# Changing a minibinder against a DUF4440 domain-containing protein

The target is a DUF4440 domain-containing protein from Gammaproteobacteria.

Target sequence: MSRIYTWVCCFVALMPGWAAAQPVVGAATPIEAVQRFHEALKSSDPETAILQLAPDLVVFETGFAEAHPRAYADNNLALDLAFAVVTDRRIVEQVERVEDKIAWGLTRSELTSKPGTDPIALRQTETMILRQYADGWKIAHIHWSAHPFERD

Starting binder sequence: NNEERIQRAFQIIKLLMILVASQPDSDEPIEILEEMRRLLIKKEFDEAEEILESVVGGDPELMKIFVKDENDKEVKKLLKKLLKVVRKVKEDD

This is the structural model for those sequences.
């Protein structure tokens, strides 16, 4: 009798539904947070993109700023999602530095339009500053700058 | 479909912001593009079209805010394209 209950408890504990209820694990490394953010943009997944952002996020772009992740989410995120979906982002150079609970990522990339879409060709620089929180690394600052180039 | 057209409008606005931000006196054209973004997010297509019609075909001083060098045809071309896209979104709304 008691051994039958033990087997039932083990089967219930191994059910896929309970495993799927575990909390989402935050990014284990700073570069993973950056990668998750860009993959979320490319996949048109605003919720996952926002999850990578720190509560004190500030975005600078070409001398303009959005302070707070809500401001970014309500404004520029729509543009960044639309842009990422139609561009191929080729990383030209990327470096990461980690010092204690602060990290920074420096990326140079080229954004080019996919075939069949309006032409885009941009050289982009990206600086991200990240902080480590109890639940993972989050992006606290983004600085974007870009200029067009002529495609061959 | 209108979802794809709105996404195309966002792409054009983003590209315009990048091109315009490097010009002198870019505060006003950026503010107009930010208002366009807000209007499209809120699906206020009548007002979005009205602003673009003023810039593209209405007030030549508004076009000069966006295009400082008369030989720079890319910004003007993108503004005309944005107006065309917004008109189609409005028609099918």
């Amino acid at each position: 009798m008691s051994r039958i209950y033990t087997w039932v408890c083990c089967f219930v504990a191994l059910m896929p539904g309970w495993a799927a209820a575990q909390p989402v694990v935050g990014a284990a490394t700073p570069i993973e947070a950056v990668q998750r953010f860009h993959e979320a943009l490319k996949s048109s997944d605003p919720e996952t993109a926002i999850l990578q952002l720190a509560p004190d996020l500030v975005v600078f772009e070409t001398g303009f700023a959005e302070a707070h992740p809500r401001a970014y989410a309500d404004n520029n995120l729509a543009l960044d999602l639309a842009f990422a979906v139609v561009t191929d982002r080729r990383i030209v150079e990327q470096v990461e530095r980690v010092e204690d609970k602060i990290a920074w990522g420096l990326t140079r990339s080229e954004l080019t339009s996919k075939p069949g879409t309006d032409p885009i060709a941009l050289r982009q620089t990206e600086t991200m500053i990240l902080r480590q929180y109890a639940d993972g690394w989050k992006i606290a600052h983004i600085h974007w700058s870009a200029h067009p180039f002529e495609r061959d | 479909n209108n979802e794809e057209r709105i996404q195309r409008a966002f792409q054009i606005i983003k590209l315009l912001m990048i091109l315009v931000a490097s010009q002198p006196d870019s505060d006003e054209p950026i503010e107009i593009l930010e208002e366009m973004r807000r209007l499209l997010i809120k699906k206020e297509f009548d007002e979005a079209e009205e602003i673009l019609e003023s810039v593209v075909g209405g007030d030549p001083e508004l076009m000069k805010i966006f295009v400082k060098d008369e030989n720079d045809k890319e910004v003007k071309k993108l503004l005309k394209k944005l107006l065309k896209v917004v008109r189609k979104v409005k028609e099918d709304d």

Every structure and binding outcome here is computed rather than measured.

Design 1. Gln11Asn + Lys14Glu + Met17Arg greatly impairs predicted binding relative to the starting binder, our first incumbent. In the binder's first helix, Gln11 hydrogen-bonds to the backbone of target Ala82, Lys14 forms salt bridges with target Glu61 and Asp80, and Met17 rests on target Leu79. The variant has no reliable pose. Placing glutamate beside two acids is a plausible cause, though the changes are not separated.

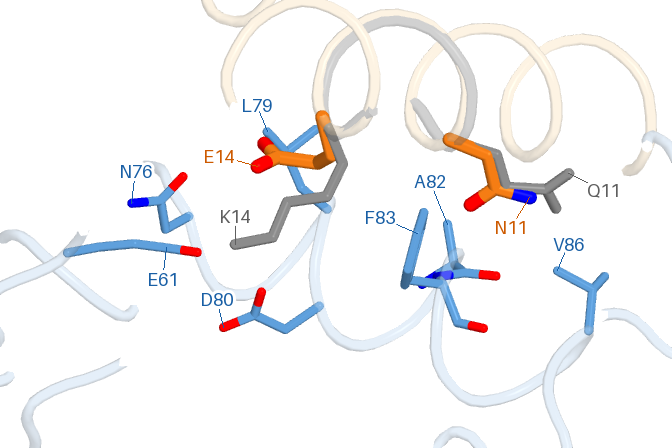
Lys14Glu and Gln11Asn overlaid on the earlier pose near target Glu61, Asp80 and Ala82, with old side chains gray, new ones orange and target residues blue. Each close-up shows one of several predicted models, with close polar atoms joined by dashes; the discussion ignores those that don't recur across predictions.

Design 2. Given Lys14Ile alone, predicted binding drops sharply. Besides pairing with the two acids, Lys14 lays its carbon chain against target Leu79 and Phe83. Isoleucine offers hydrophobic surface but no charge, and the model finds no dependable placement, suggesting that packing alone is insufficient here.

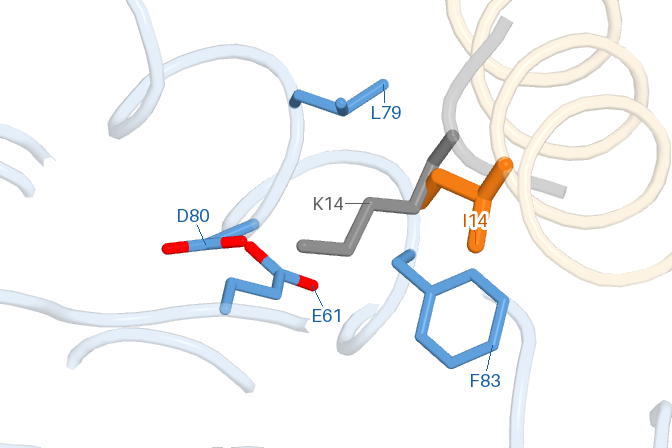
Lys14Ile beside target Glu61, Leu79, Asp80 and Phe83.

Design 3. If Glu34Lys is made, predicted binding is better. Glu34, in the binder's second helix, has no consistent target contact, and lysine only grazes target Phe64. The contacts do not explain the gain, although a positive charge may suit a surface bearing several acids. This design becomes the incumbent.

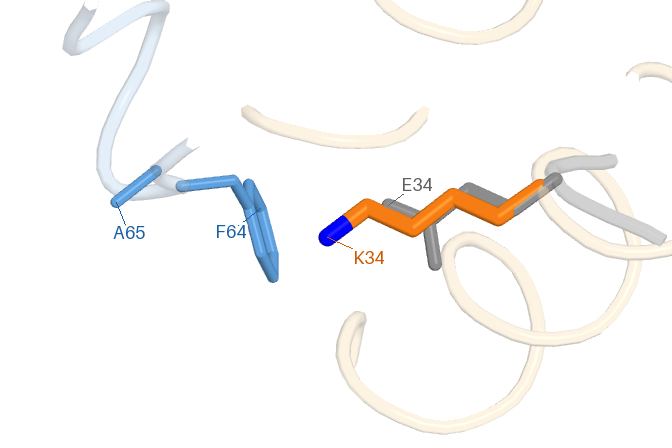
Glu34Lys near target Phe64 and Ala65.

Design 4. Carrying Phe10Met + Leu19Ala, the modelled complex appears far less stable than the incumbent. Binder Phe10 covers Ala78, Leu79 and Ala82 on a target helix, whereas methionine keeps only Leu79. Farther along the binder's first helix, alanine loses the contact Leu19 makes with target Pro148. Either loss could matter, and extra packing by binder Lys34 and Arg37 does not compensate.

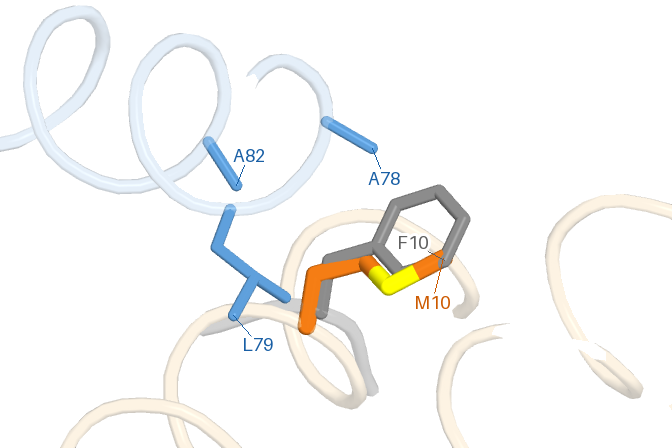
Phe10Met against target Ala78, Leu79 and Ala82.

Design 5. Phe10Trp + Leu19Asn severely weakens predicted binding. Tryptophan retains all of phenylalanine's partners, and binder Arg37 gains a hydrogen bond to the backbone of target Asn75, but polar Asn19 hardly reaches target Pro148. Losing Leu19 is the common thread with the previous design, although tryptophan's bulk could also be costly.

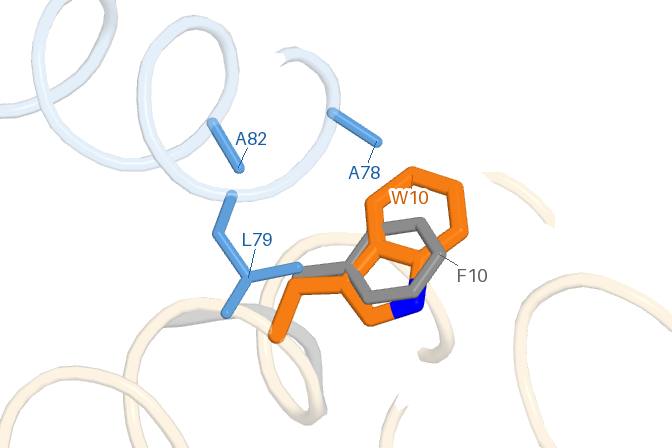
Phe10Trp against target Ala78, Leu79 and Ala82.

Design 6. Predicted binding, given Phe10Lys + Leu15His + Ser26Pro, rises. Lys10 still packs against target Leu79 and Ala82, so an aromatic ring seems dispensable there. His15 trades leucine's contact with target Leu122 for Phe83 and Ile120, while Pro26, in the binder's second helix, settles onto target Phe64, which serine only brushes. Target Phe83 also gains binder Ile18 as a partner and loses Gln11. The credit cannot be divided, and all three changes enter the incumbent.

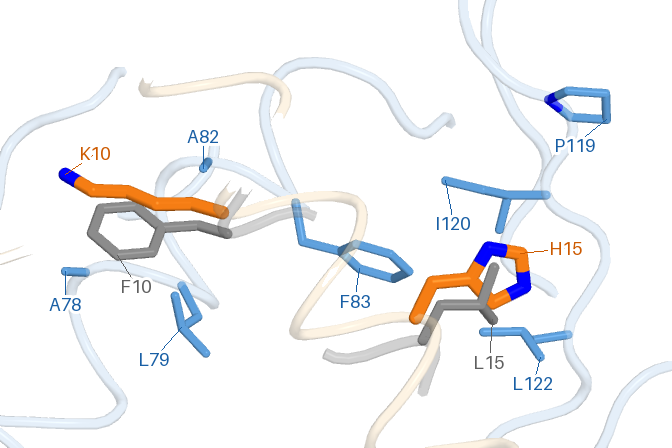
Phe10Lys and Leu15His near target Leu79, Ala82, Phe83, Ile120 and Leu122.

Design 7. With Arg37Gln, binding is expected to be poorer. From the incumbent's second helix, Arg37 forms a salt bridge with target Glu66, hydrogen-bonds to Asn76 and lies against Asn75 and Leu79. Glutamine keeps the packing and bonds to the backbone of target Asn75, but loses the Glu66 and Asn76 interactions, probably because it is shorter and uncharged.

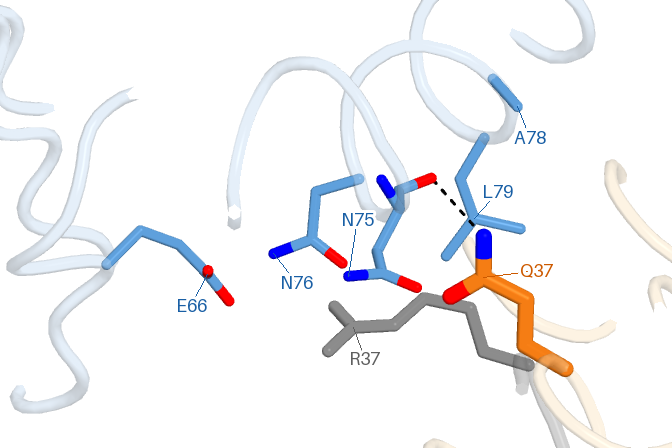
Arg37Gln among target Glu66, Asn75, Asn76 and Leu79.

Design 8. With Gln7Glu + Asp27Glu, the modelled complex appears about as stable as the incumbent. Before and after, binder position 7 skims target Ala82 and position 27 skims target Phe64. Such peripheral positions seem to tolerate modest changes, and the incumbent stays.

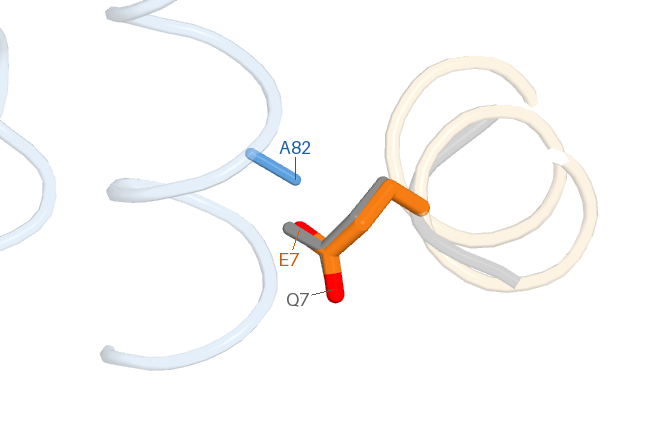
Gln7Glu beside target Ala82.

Design 9. Ala21Gly hardly moves predicted binding. The methyl group of Ala21, in the binder's first helix, sits against target Thr62 and Phe64, while glycine keeps only a faint touch on Thr62. Binder Met17 also leaves target Leu79. These contacts apparently contribute little, and the change is not kept.

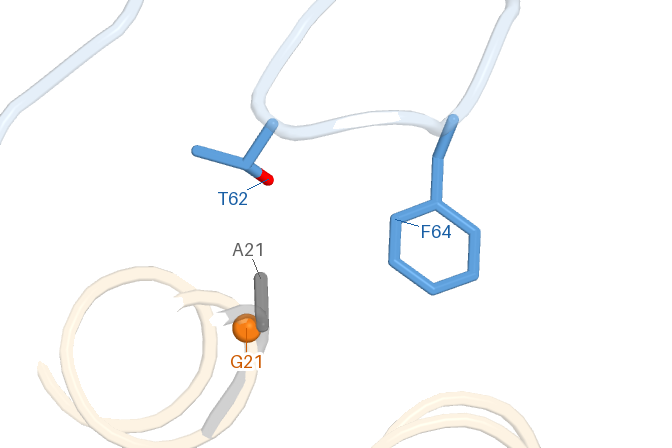
Ala21Gly beside target Thr62 and Phe64.

Design 10. Under Arg8Glu + Gln11Arg + Lys14Met, predicted binding falls steeply, and no credible pose remains. The changes reverse the charge that pairs with target Asp118, enlarge the side chain bonded to target Ala82, and neutralize the partner of target Glu61 and Asp80. Design 2 suggests that losing binder Lys14 could be enough, so we learn little about the other two positions.

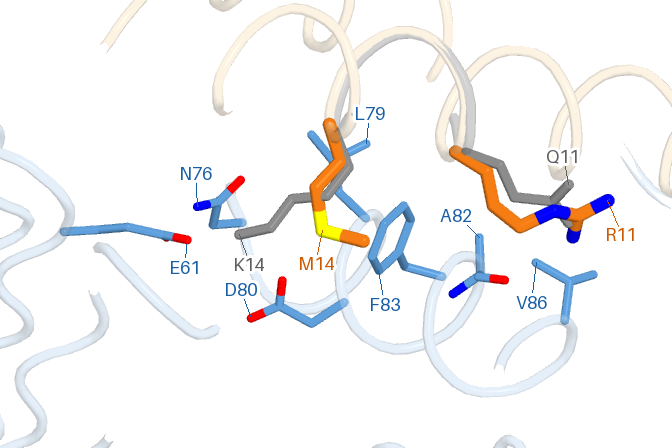
Lys14Met and Gln11Arg overlaid on the earlier pose near target Glu61, Asp80, Ala82 and Phe83.

Design 11. If Ile13Thr + Asp27Leu + Arg37Ile is introduced, binding is predicted to be much poorer. Thr13 and Leu27 turn glancing contacts into packing against target Leu79 and Phe64, respectively. Ile37 still meets target Asn75 and Leu79 but cannot bond to Glu66 or Asn76, and binder Lys10, Met17 and Ala21 each lose a contact. As in design 7, the missing arginine probably contributes, though it may not account for the whole drop.

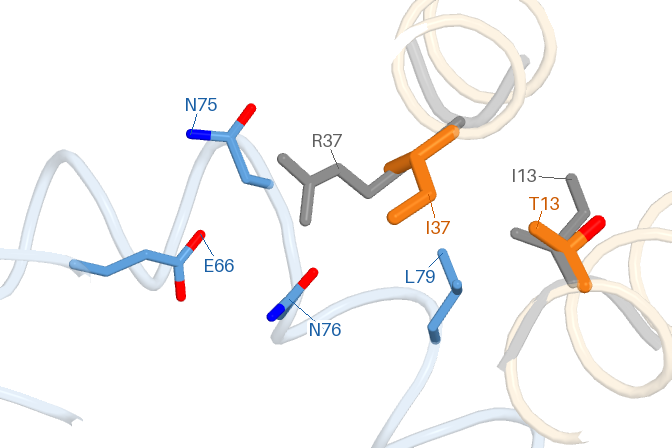
Arg37Ile and Ile13Thr near target Glu66, Asn75, Asn76 and Leu79.

Design 12. Bearing Lys14Gln + Leu19Ile + Arg37Lys, the modelled complex appears much less stable than the incumbent. With no trustworthy pose, we cannot tell whether Ile19 still meets target Pro148 or Lys37 reaches target Glu66. Gln14 is polar but cannot form salt bridges, which again suggests that the target's acids need a positive partner.

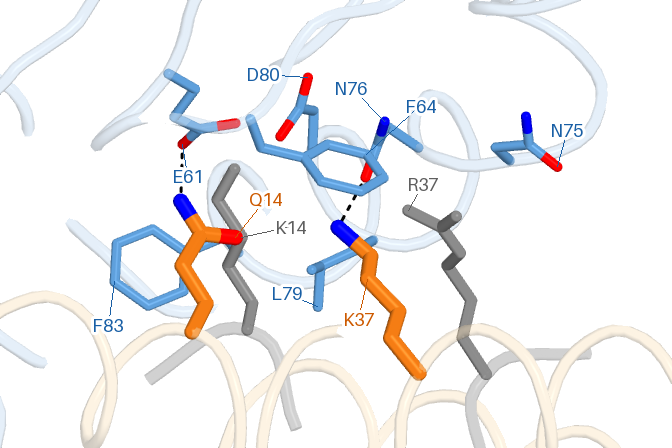
Lys14Gln and Arg37Lys near target Glu61, Asn76, Leu79 and Asp80.

Design 13. His15Val impairs predicted binding. Binder His15 spans target Phe83 and Ile120, but the smaller valine reaches only Ile120. Binder Ile18 also loses target Phe83, and Met17 loses target Leu79. The ring may therefore support its neighbors' packing as well as supplying its own.

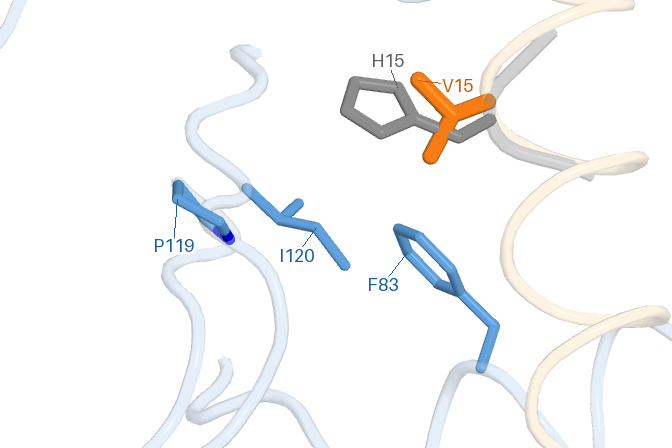
His15Val near target Phe83, Pro119 and Ile120.

Design 14. Given Ile18Ser, predicted binding drops a long way. From the binder's first helix, Ile18 fits against target Phe83, Leu122 and Ala146. Small, polar serine would leave this hydrophobic patch poorly covered, a likely reason why the variant cannot be placed with confidence.

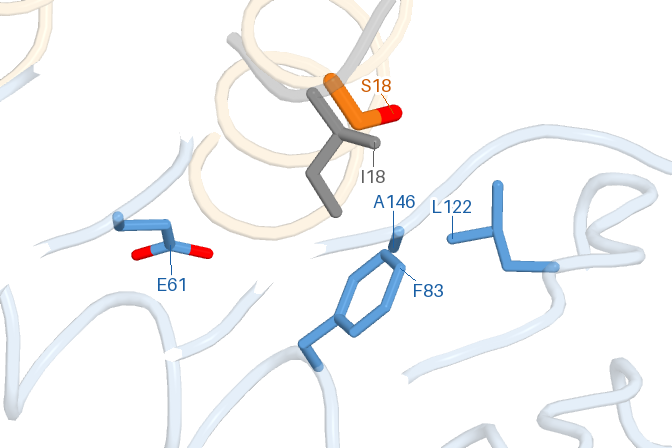
Ile18Ser overlaid on the earlier pose near target Phe83, Leu122 and Ala146.

Design 15. With Arg8Ser + Leu19Arg + Ile30Leu, binding is expected to be far poorer, and the pose is uncertain. Serine cannot preserve the salt bridge to target Asp118, arginine brings charge to target Pro148, and leucine reshapes the side chain resting on target Phe64. The result fits a preference for binder Leu19, but that residue is never changed alone.

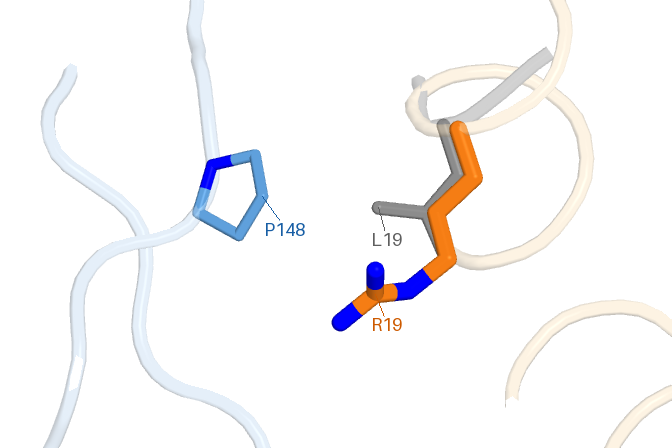
Leu19Arg overlaid on the earlier pose beside target Pro148.

Design 16. Carrying Ser22Asn + Ile41Leu, the modelled complex appears more stable than the incumbent. Ser22, in the binder's first helix, only brushes target Thr62, whereas asparagine hydrogen-bonds to the backbone of Ala146 in a target strand. In the second helix, Leu41 exchanges isoleucine's packing on target Asn75 and Ala78 for light contact with those residues and Asp74. The new hydrogen bond is the likelier source of the gain, though it is not tested separately. Both changes join the incumbent.

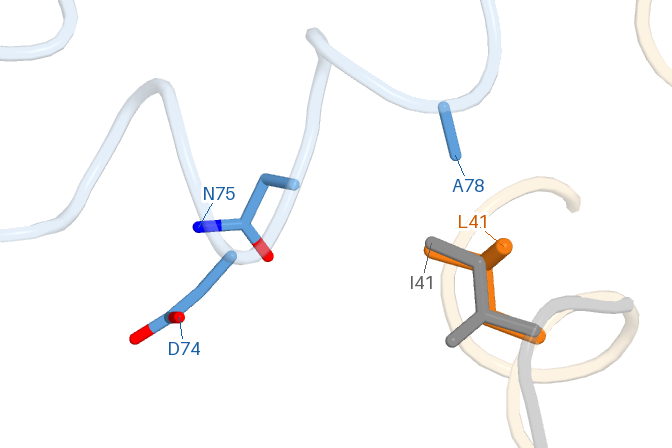
Ile41Leu near target Asp74, Asn75 and Ala78.

Design 17. Lys14Glu, now on its own, greatly weakens predicted binding and leaves no convincing pose. A negative charge replaces the partner of target Glu61 and Asp80, presumably turning attraction into repulsion. The gains made elsewhere do not offset it.

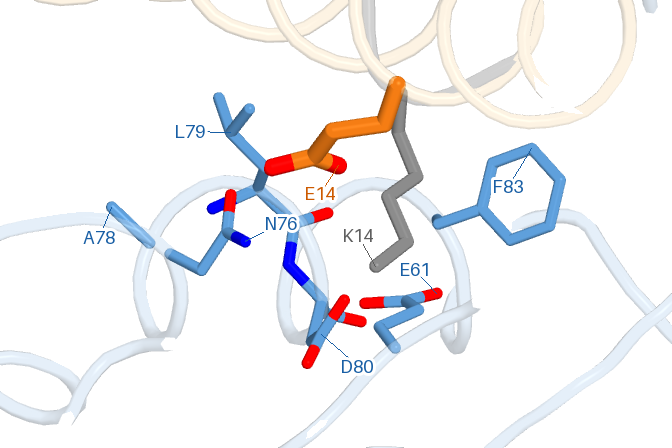
Lys14Glu overlaid on the earlier pose near target Glu61, Leu79, Asp80 and Phe83.

The best overall is design 16, which carries Phe10Lys + Leu15His + Ser22Asn + Ser26Pro + Glu34Lys + Ile41Leu. Its interface is modelled with confidence, and it is predicted to bind far better than the starting binder.

Final binder sequence: NNEERIQRAKQIIKHLMILVANQPDPDEPIEILKEMRRLLLKKEFDEAEEILESVVGGDPELMKIFVKDENDKEVKKLLKKLLKVVRKVKEDD

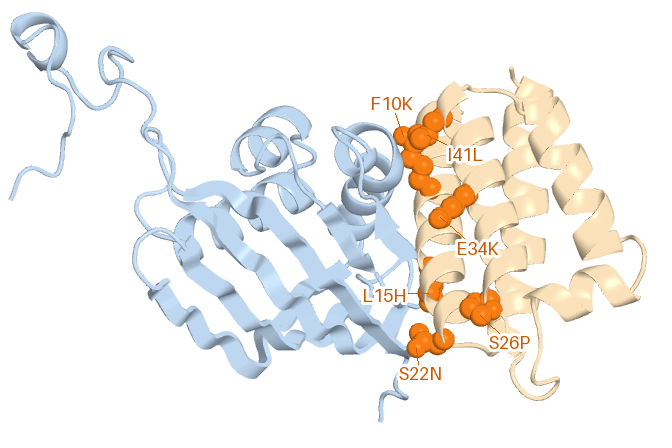
The whole final complex, with the target pale blue, the binder pale orange and side chains that differ from the start as orange spheres.

For this target, the predictions favor long, positive side chains facing its acids, with hydrophobic packing alongside. The clearest requirements are binder Lys14, bridging target Glu61 and Asp80, and binder Ile18, covering target Phe83, Leu122 and Ala146. Binder Arg37 is favored against target Glu66 and Asn76, and His15 does better than valine across target Phe83 and Ile120.

Evidence from combined changes also supports binder Leu19 on target Pro148, Pro26 on target Phe64, and Asn22 bonding to the backbone of target Ala146. Binder Lys34 helps despite little direct contact. The best design retains binder Arg8 and Lys81 paired with target Asp118, Gln11 bonded to target Ala82, and Ile30 on target Phe64, though none is tested alone. Binder positions 7, 10, 21 and 27 appear to allow some variation.

The predictions argue against neutralizing or reversing the charge at binder position 14, removing the charge at 37, putting a small polar residue at 18 or shrinking 15 to valine, and more tentatively against replacing the leucine at 19.